Client: How does a small helical binder cover exposed aromatic rings while also satisfying the backbone groups and charged side chains around them? That is the problem at this site on the regulator of nucleoside diphosphate kinase from Sunxiuqinia elliptica.

The target sequence is: MLISTIDFDKITQQLRTIEQTYYTKFEFINMLREKLGKAQKVPPQEIPSDVVTMNSVVQLKQVNTTTVLNMKLVYPEWENIREHKLSIFSALGIAVFLSRIGDEVTYSTWKKDNQIKILDIPFQPEANGHFTVKTA

The starting minibinder, our current lead, is: SLLKKLQVVRLIKFLVQFTFGKDSLAILKKGFTVDQRFDMIVKEFKKNLDPKEVEKFAEKYKKGELTDDDVDEIMDKFFEKYEEANQ

The predicted pose of the binder on its target:
């Protein structure tokens, strides 16, 4: 599992702020912590084009349905359900983050577990030369 | 009351699963009362649900008359709108 240094640094910075809230009491945050701890940190130029990264547009299929979801994975300040912008700190956002095309991932809703397949990444910033270098 | 606290925690856990924006972070910050957090939750629901239905839900909460079925119902309505927005 590979993460860009830019995404690692910014997510870690925001997570430190969030850990001062009640958010850390929700068990799905542990999946994000595990991903951040296990992922190999690489320059954004070395991220494969089939990896879900921050600001990627992702096409998802809900398994056992005909439902296809198109969403952009964003930081919380840009979250907008009507514009299909999903926060990295949501349960679905955490589940798809760093997954690859063809992966099946599970996330829980209050009614049931859902299985989602990564169909495609129509836009990945890294694959399009968008290497936002910010000191953090 | 303990009942109101449990209801508010349940609603926050629900909202975080689907929407986690800057307004959601504000709901989670320390220093707010249970009733203040409930008011923020009501604002989140009004973004996507019929305000009249949300106001009836809020009145039941304020009177201490909100049931688990009432909480389930508003979560179902929100989830339905969430699914519609993602199609």
């Amino acid at each position: 599992m590979l993460i860009s240094t830019i995404d690692f640094d910014k997510i870690t910075q925001q997570l430190r702020t969030i850990e001062q809230t009640y958010y850390t009491k929700f068990e799905f945050i542990n999946m994000l912590r595990e991903k951040l701890g296990k992922a190999q940190k690489v320059p954004p130029q070395e991220i494969p084009s089939d990896v879900v990264t921050m600001n990627s547009v992702v096409q998802l299929k809900q398994v056992n349905t005909t439902t296809v979801l198109n969403m952009k994975l964003v930081y919380p300040e840009w979250e907008n359900i009507r514009e299909h912008k999903l926060s990295i700190f949501s349960a679905l956002g955490i589940a798809v983050f760093l997954s690859r095309i063809g992966d099946e991932v599970t996330y829980s809703t209050w009614k049931k577990d859902n299985q989602i397949k990564i169909l495609d990444i129509p836009f990945q910033p890294e694959a399009n030369g968008h290497f936002t270098v910010k000191t953090a | 009351s303990l009942l109101k606290k449990l209801q508010v925690v349940r609603l926050i856990k629900f909202l975080v699963q689907f929407t986690f924006g800057k307004d959601s972070l504000a709901i989670l910050k320390k220093g707010f009362t249970v009733d203040q957090r409930f008011d923020m939750i009501v604002k989140e629901f009004k973004k996507n649900l019929d305000p009249k239905e949300v106001e009836k839900f809020a009145e039941k909460y304020k009177k201490g008359e909100l049931t688990d079925d009432d909480v389930d119902e508003i979560m179902d309505k929100f989830f339905e709108k969430y699914e519609e927005a993602n199609q």

Consultant: All structures and binding changes here are computed, not measured. At the start, binder F14, F18, M75 and D76 surround target W110, and binder K13, V16 and L28 cover target F26. Binder D76 also forms a salt bridge with target K111.

Client: What happens with the binder edits F20→Q/F79→A?

Consultant: Predicted affinity decreases sharply. Binder F20, in a loop, rests against target I18 and F89 and hydrogen-bonds through its backbone to target S87. Binder F79, in helix 5, only grazes target T109 and W110. The candidate has no reliable bound arrangement, and neither edit can be singled out.

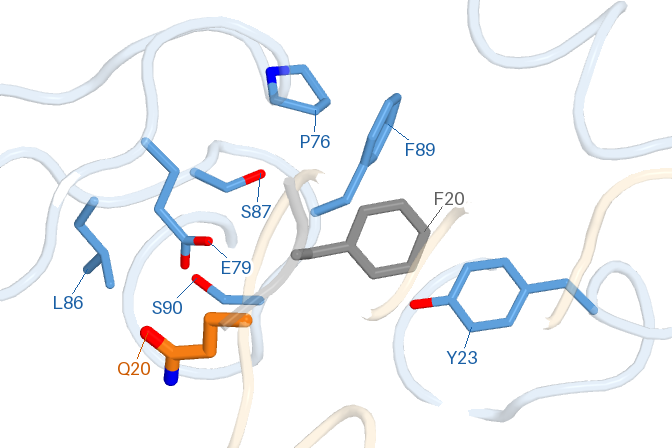
F20→Q, with the old side chain gray, the new one orange and target residues, including S87 and F89, blue. Throughout, dashed lines are the polar contacts of just the one model drawn; only those that persist from model to model count as bonds in the text.

Client: And R37→G/N86→D?

Consultant: A large predicted loss. Binder R37 in helix 3 merely brushes target Y22, as binder N86 in helix 5 does target L69, I81 and H84. Those contacts explain little, and the new ones are uncertain. Glycine may destabilize the helix.

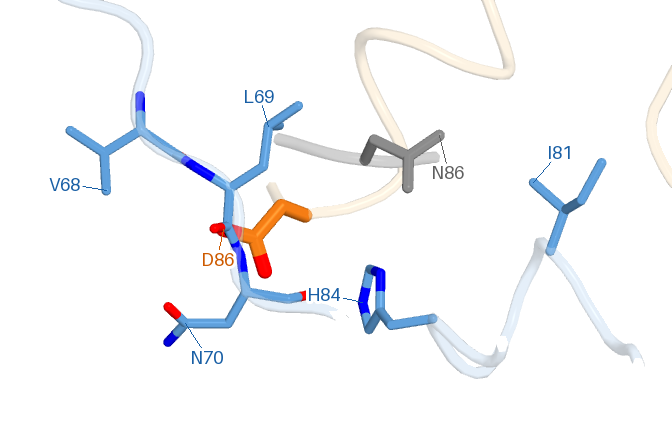
N86→D beside target L69, I81 and H84.

Client: What about F14→M/N48→D?

Consultant: Computed binding goes down steeply. Binder F14, in helix 1, lies against target W110, while binder N48, in helix 3, has no steady partner. The candidate cannot be placed confidently, so the cost could come from the lost ring, the added charge or both.

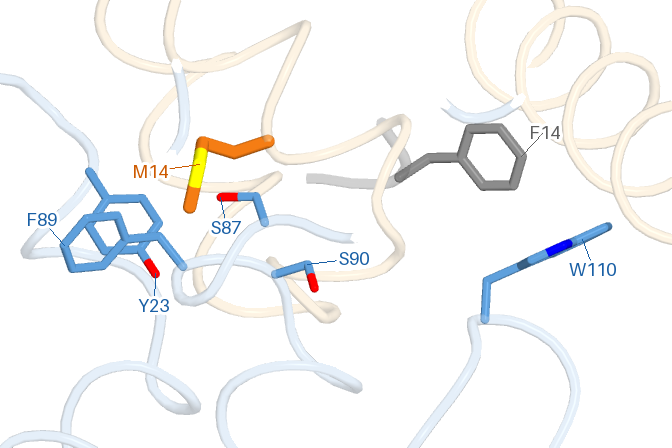
F14→M laid onto the earlier design's pose, near target F89 and W110.

Client: How does Q17→F/D76→S fare?

Consultant: It is predicted to weaken binding. Binder Q17, in helix 1, touches target T109 and hydrogen-bonds to the target's W110 backbone; binder D76, in helix 5, pairs with target K111. No dependable pose emerges, but the ring may be too bulky, and serine cannot form that salt bridge.

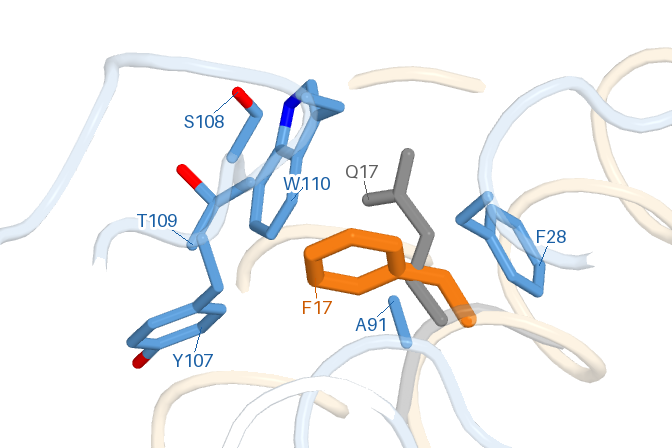
Q17→F among target A91, T109 and W110.

Client: What does Y82→P do?

Consultant: Predicted affinity is lower. Binder Y82 leans on target I81 from helix 5. Proline removes the ring and lacks the backbone NH that helices use, so it plausibly disturbs both packing and shape, though the new arrangement is unresolved.

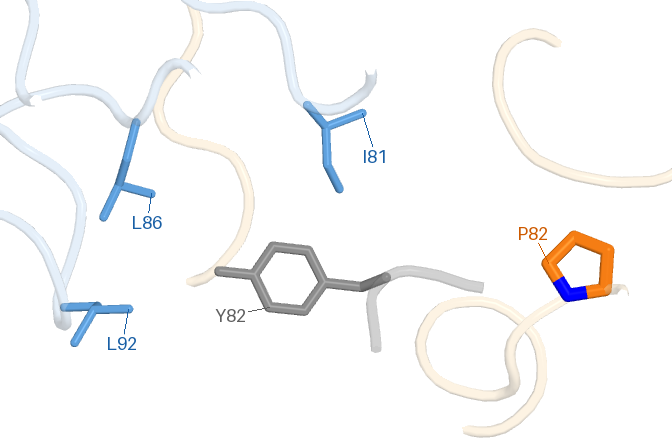
Y82→P laid onto the earlier design's pose, near target I81.

Client: And Q17→L?

Consultant: Predicted affinity is essentially unchanged, so the current lead stays. Leucine keeps the contact with target T109 but loses the hydrogen bond to target W110, while binder F78 gains contact with target I81. That bond seems dispensable or compensated.

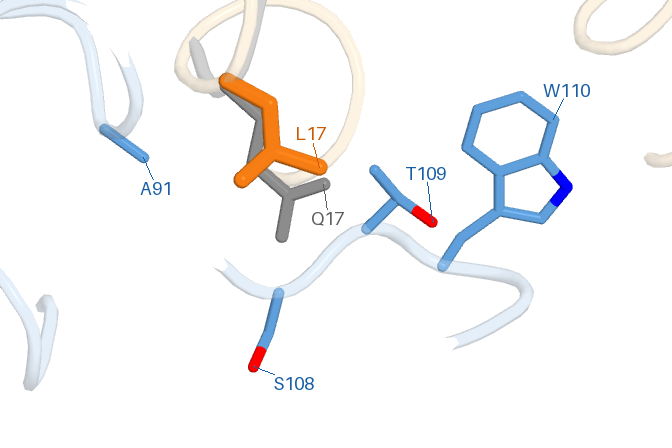
Q17→L beside target T109 and W110.

Client: What comes of T19→Y/K30→Y?

Consultant: Computed binding goes down. Binder T19, in helix 1, skims target E79 and I81, and binder loop residue K30 skims target Q20 and Y22. Large rings may not fit these margins, though there is no trustworthy pose to confirm it.

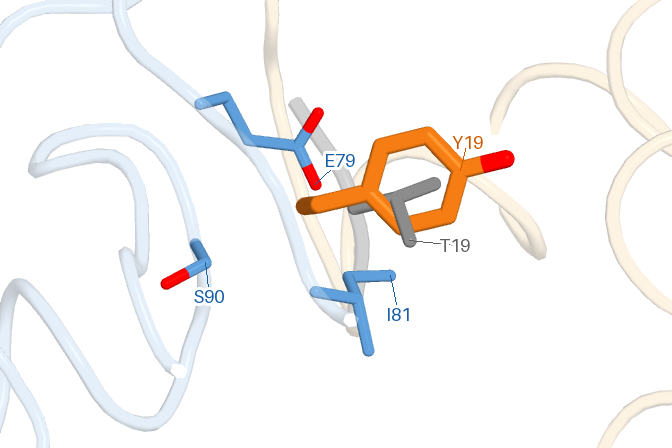
T19→Y near target E79, I81 and S90.

Client: How about F14→K?

Consultant: This is predicted to weaken binding greatly, leaving no credible bound arrangement. Binder F14 offers target W110 a nonpolar surface, and a charged lysine is probably costly to bury there.

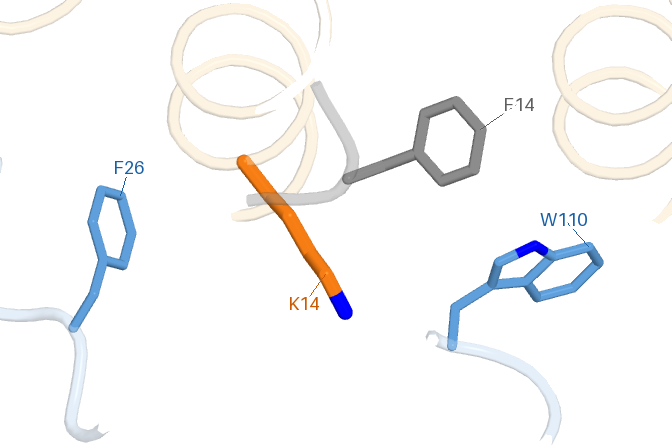
F14→K laid onto the earlier design's pose, with target F26 and W110.

Client: And F20→G?

Consultant: Predicted affinity increases greatly, and this candidate becomes the current lead. Glycine gives up the packing against target I18 and F89 but keeps the backbone hydrogen bond to target S87. Binder L25 now reaches target F89, binder K22 meets target E77, and binder Q17 moves its hydrogen bond from the target's W110 backbone to that of S108. Removing the ring may let the neighboring helices settle more closely.

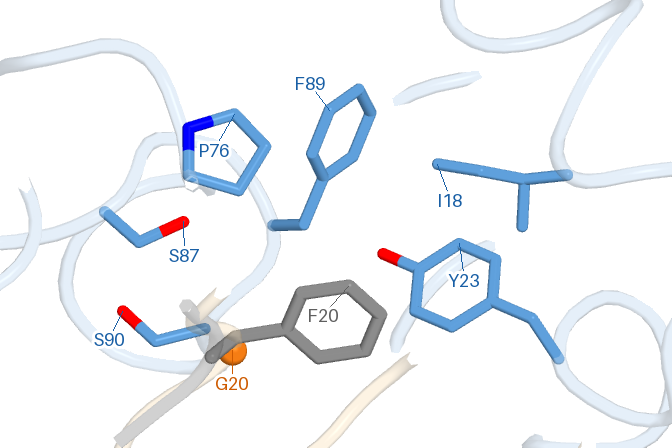
F20→G with target I18, S87 and F89.

Client: From there, what does Q17→W/G21→L give?

Consultant: A large predicted loss. Binder Q17 now nestles among target F28, A91 and T109, bonding to the target backbone at A91 and S108. Binder G21, in the loop, lightly touches target P76, E79 and S87. Either enlargement could crowd this region, although the candidate's placement is uncertain.

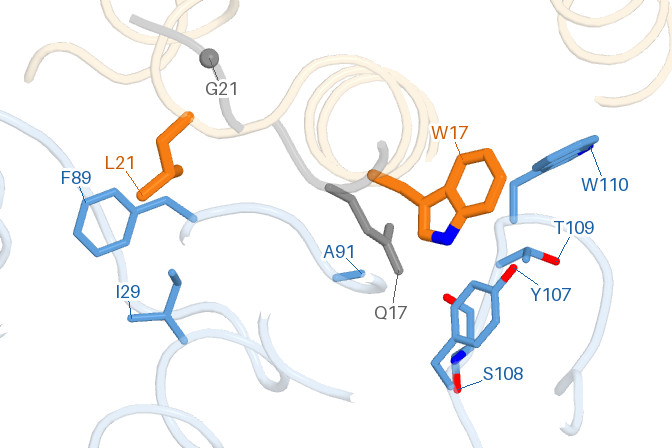
Q17→W/G21→L with target F89, A91, S108 and T109.

Client: What about V9→S/F18→L?

Consultant: Computed binding goes up, and both helix 1 edits are carried forward. Binder V9 has no steady contact, whereas serine just reaches target F26. Binder position 18 only grazes target S90 with either side chain. These faint contacts do not explain the gain.

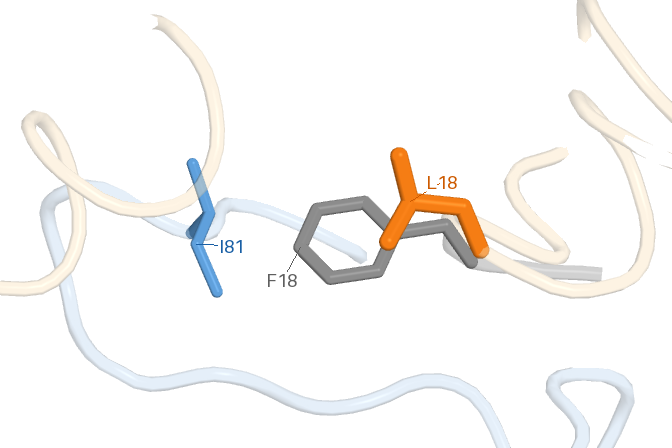
F18→L near target I81.

Client: And S9→F/K22→N?

Consultant: Predicted affinity holds about level, and neither edit is kept. Phenylalanine turns the glancing touch on target F26 into real packing. In helix 2, asparagine keeps lysine's contacts with target P76 and E77, including a backbone-to-backbone hydrogen bond to that proline, which presumably needs no particular side chain.

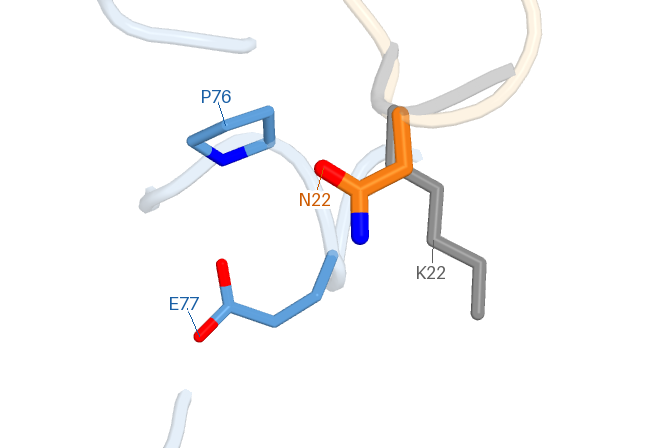
K22→N beside target P76 and E77.

Client: How does F14→M/L25→M compare?

Consultant: Computed binding hardly moves, so the current lead stands. Binder M14 still meets target W110, and binder M25, in helix 2, still covers target I18, P76 and F89. The binder's N-terminal end gains contacts with target Y22 and Y23, while binder D72 and D76 stop packing against target W110. Methionine's tolerance here casts suspicion on N48→D in the earlier pair, though the surrounding design differs.

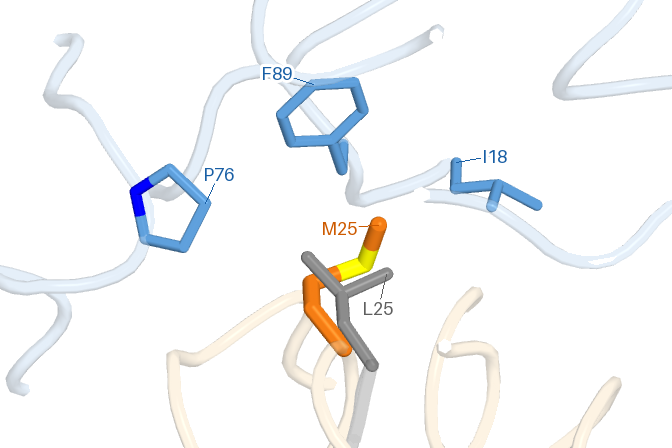
L25→M against target I18, P76 and F89.

Client: What happens with N48→F/F79→Q?

Consultant: The pair is predicted to strengthen binding and enters the current lead. Binder N48, by now hydrogen-bonded to target R82, gives way to a ring lying against target I81 and R82. Binder Q79 replaces a marginal touch with hydrogen bonds to target T109 and the target's W110 backbone. Packing is lost between binder D76 and target W110, and between binder A85 and target R82. Both new side chains seem suited to their neighbors, but the credit cannot be divided.

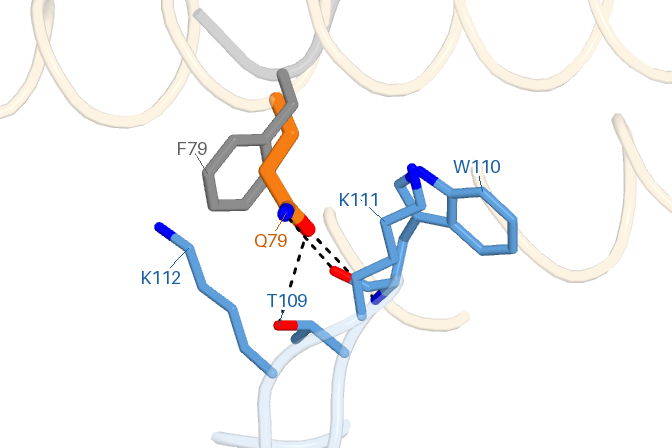
F79→Q with target T109, W110, K111 and K112.

Client: And Q17→N?

Consultant: There is no clear predicted gain or loss, so glutamine stays. The shorter amide loses contact with target F28 but preserves the hydrogen bonds to the target backbone at A91 and S108, which may be enough.

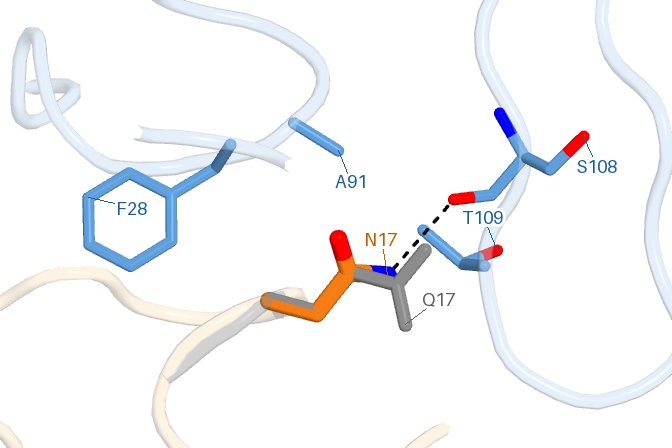
Q17→N among target F28, A91 and S108.

Client: What about G20→S/N86→S?

Consultant: Predicted affinity is about the same, and the current lead remains. Binder S20 keeps the bond to target S87, adds one to the target's F89 backbone and touches target F89 and S90, so a small side chain apparently fits. Binder S86 retains contact with target I81 and its backbone bond to target H84, but loses the side-chain bond. Nearby packing shifts too, with binder V16 trading target F28 for Y23.

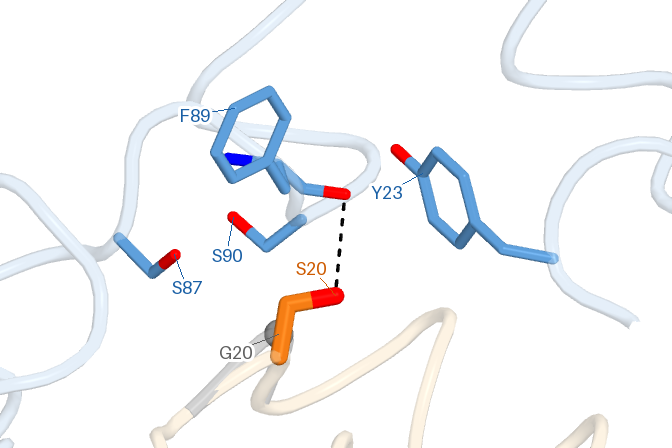
G20→S beside target S87, F89 and S90.

Client: And K47→G/A85→T?

Consultant: Computed binding stays roughly level, so neither edit is adopted. Binder position 47, in helix 3, bonds to target R82 through its backbone, which glycine preserves. In helix 5, threonine packs against target I81 and R82, which alanine only brushes, and binder Q79 gains packing with target W110. The added contact brings no evident benefit.

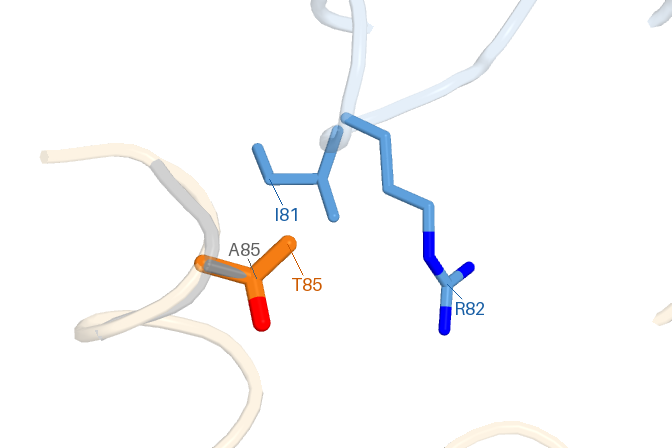
A85→T near target I81 and R82.

Client: Which candidate is best overall?

Consultant: The one carrying V9→S/F18→L/F20→G/N48→F/F79→Q. Its predicted affinity is far higher than the starting design's, and its interface is modelled with confidence.

Its sequence is: SLLKKLQVSRLIKFLVQLTGGKDSLAILKKGFTVDQRFDMIVKEFKKFLDPKEVEKFAEKYKKGELTDDDVDEIMDKFQEKYEEANQ

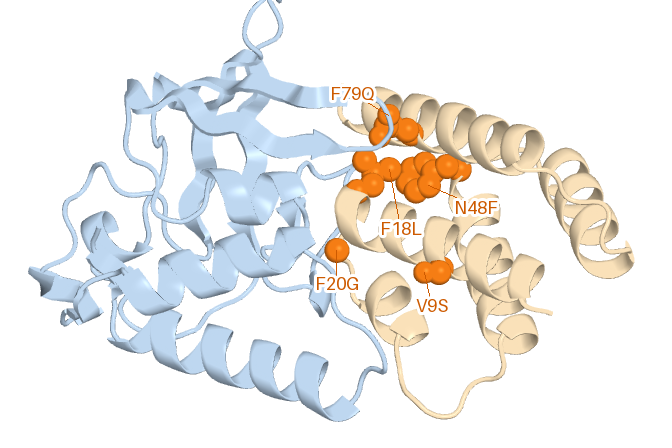
The whole final complex, with the target pale blue, the binder pale orange and side chains that differ from the start as orange spheres.

Client: So what does this target want from a binder?

Consultant: The predictions favor nonpolar cover for its rings: binder F14 and M75 on target W110, binder V16 and L28 on target F26, and binder L25 on target F89. Methionine appears acceptable at binder positions 14 and 25. The clearest preference is for a small residue at binder position 20, glycine or perhaps serine, with its backbone bonded to target S87. Binder position 17 suits a modest side chain, such as an amide reaching the target's S108 backbone.

They also favor, as a pair, a ring at binder position 48 against target I81 and R82 and an amide at binder position 79 beside target T109. Binder D76 and E83 supply acids for target K111 and K112.

They disfavor lysine at binder position 14 and proline at 82. Less certainly, since those edits come in pairs, they argue against aromatic rings at binder position 17, bulk at 21 and an acid at 48. Extra contact alone does not reliably raise predicted affinity.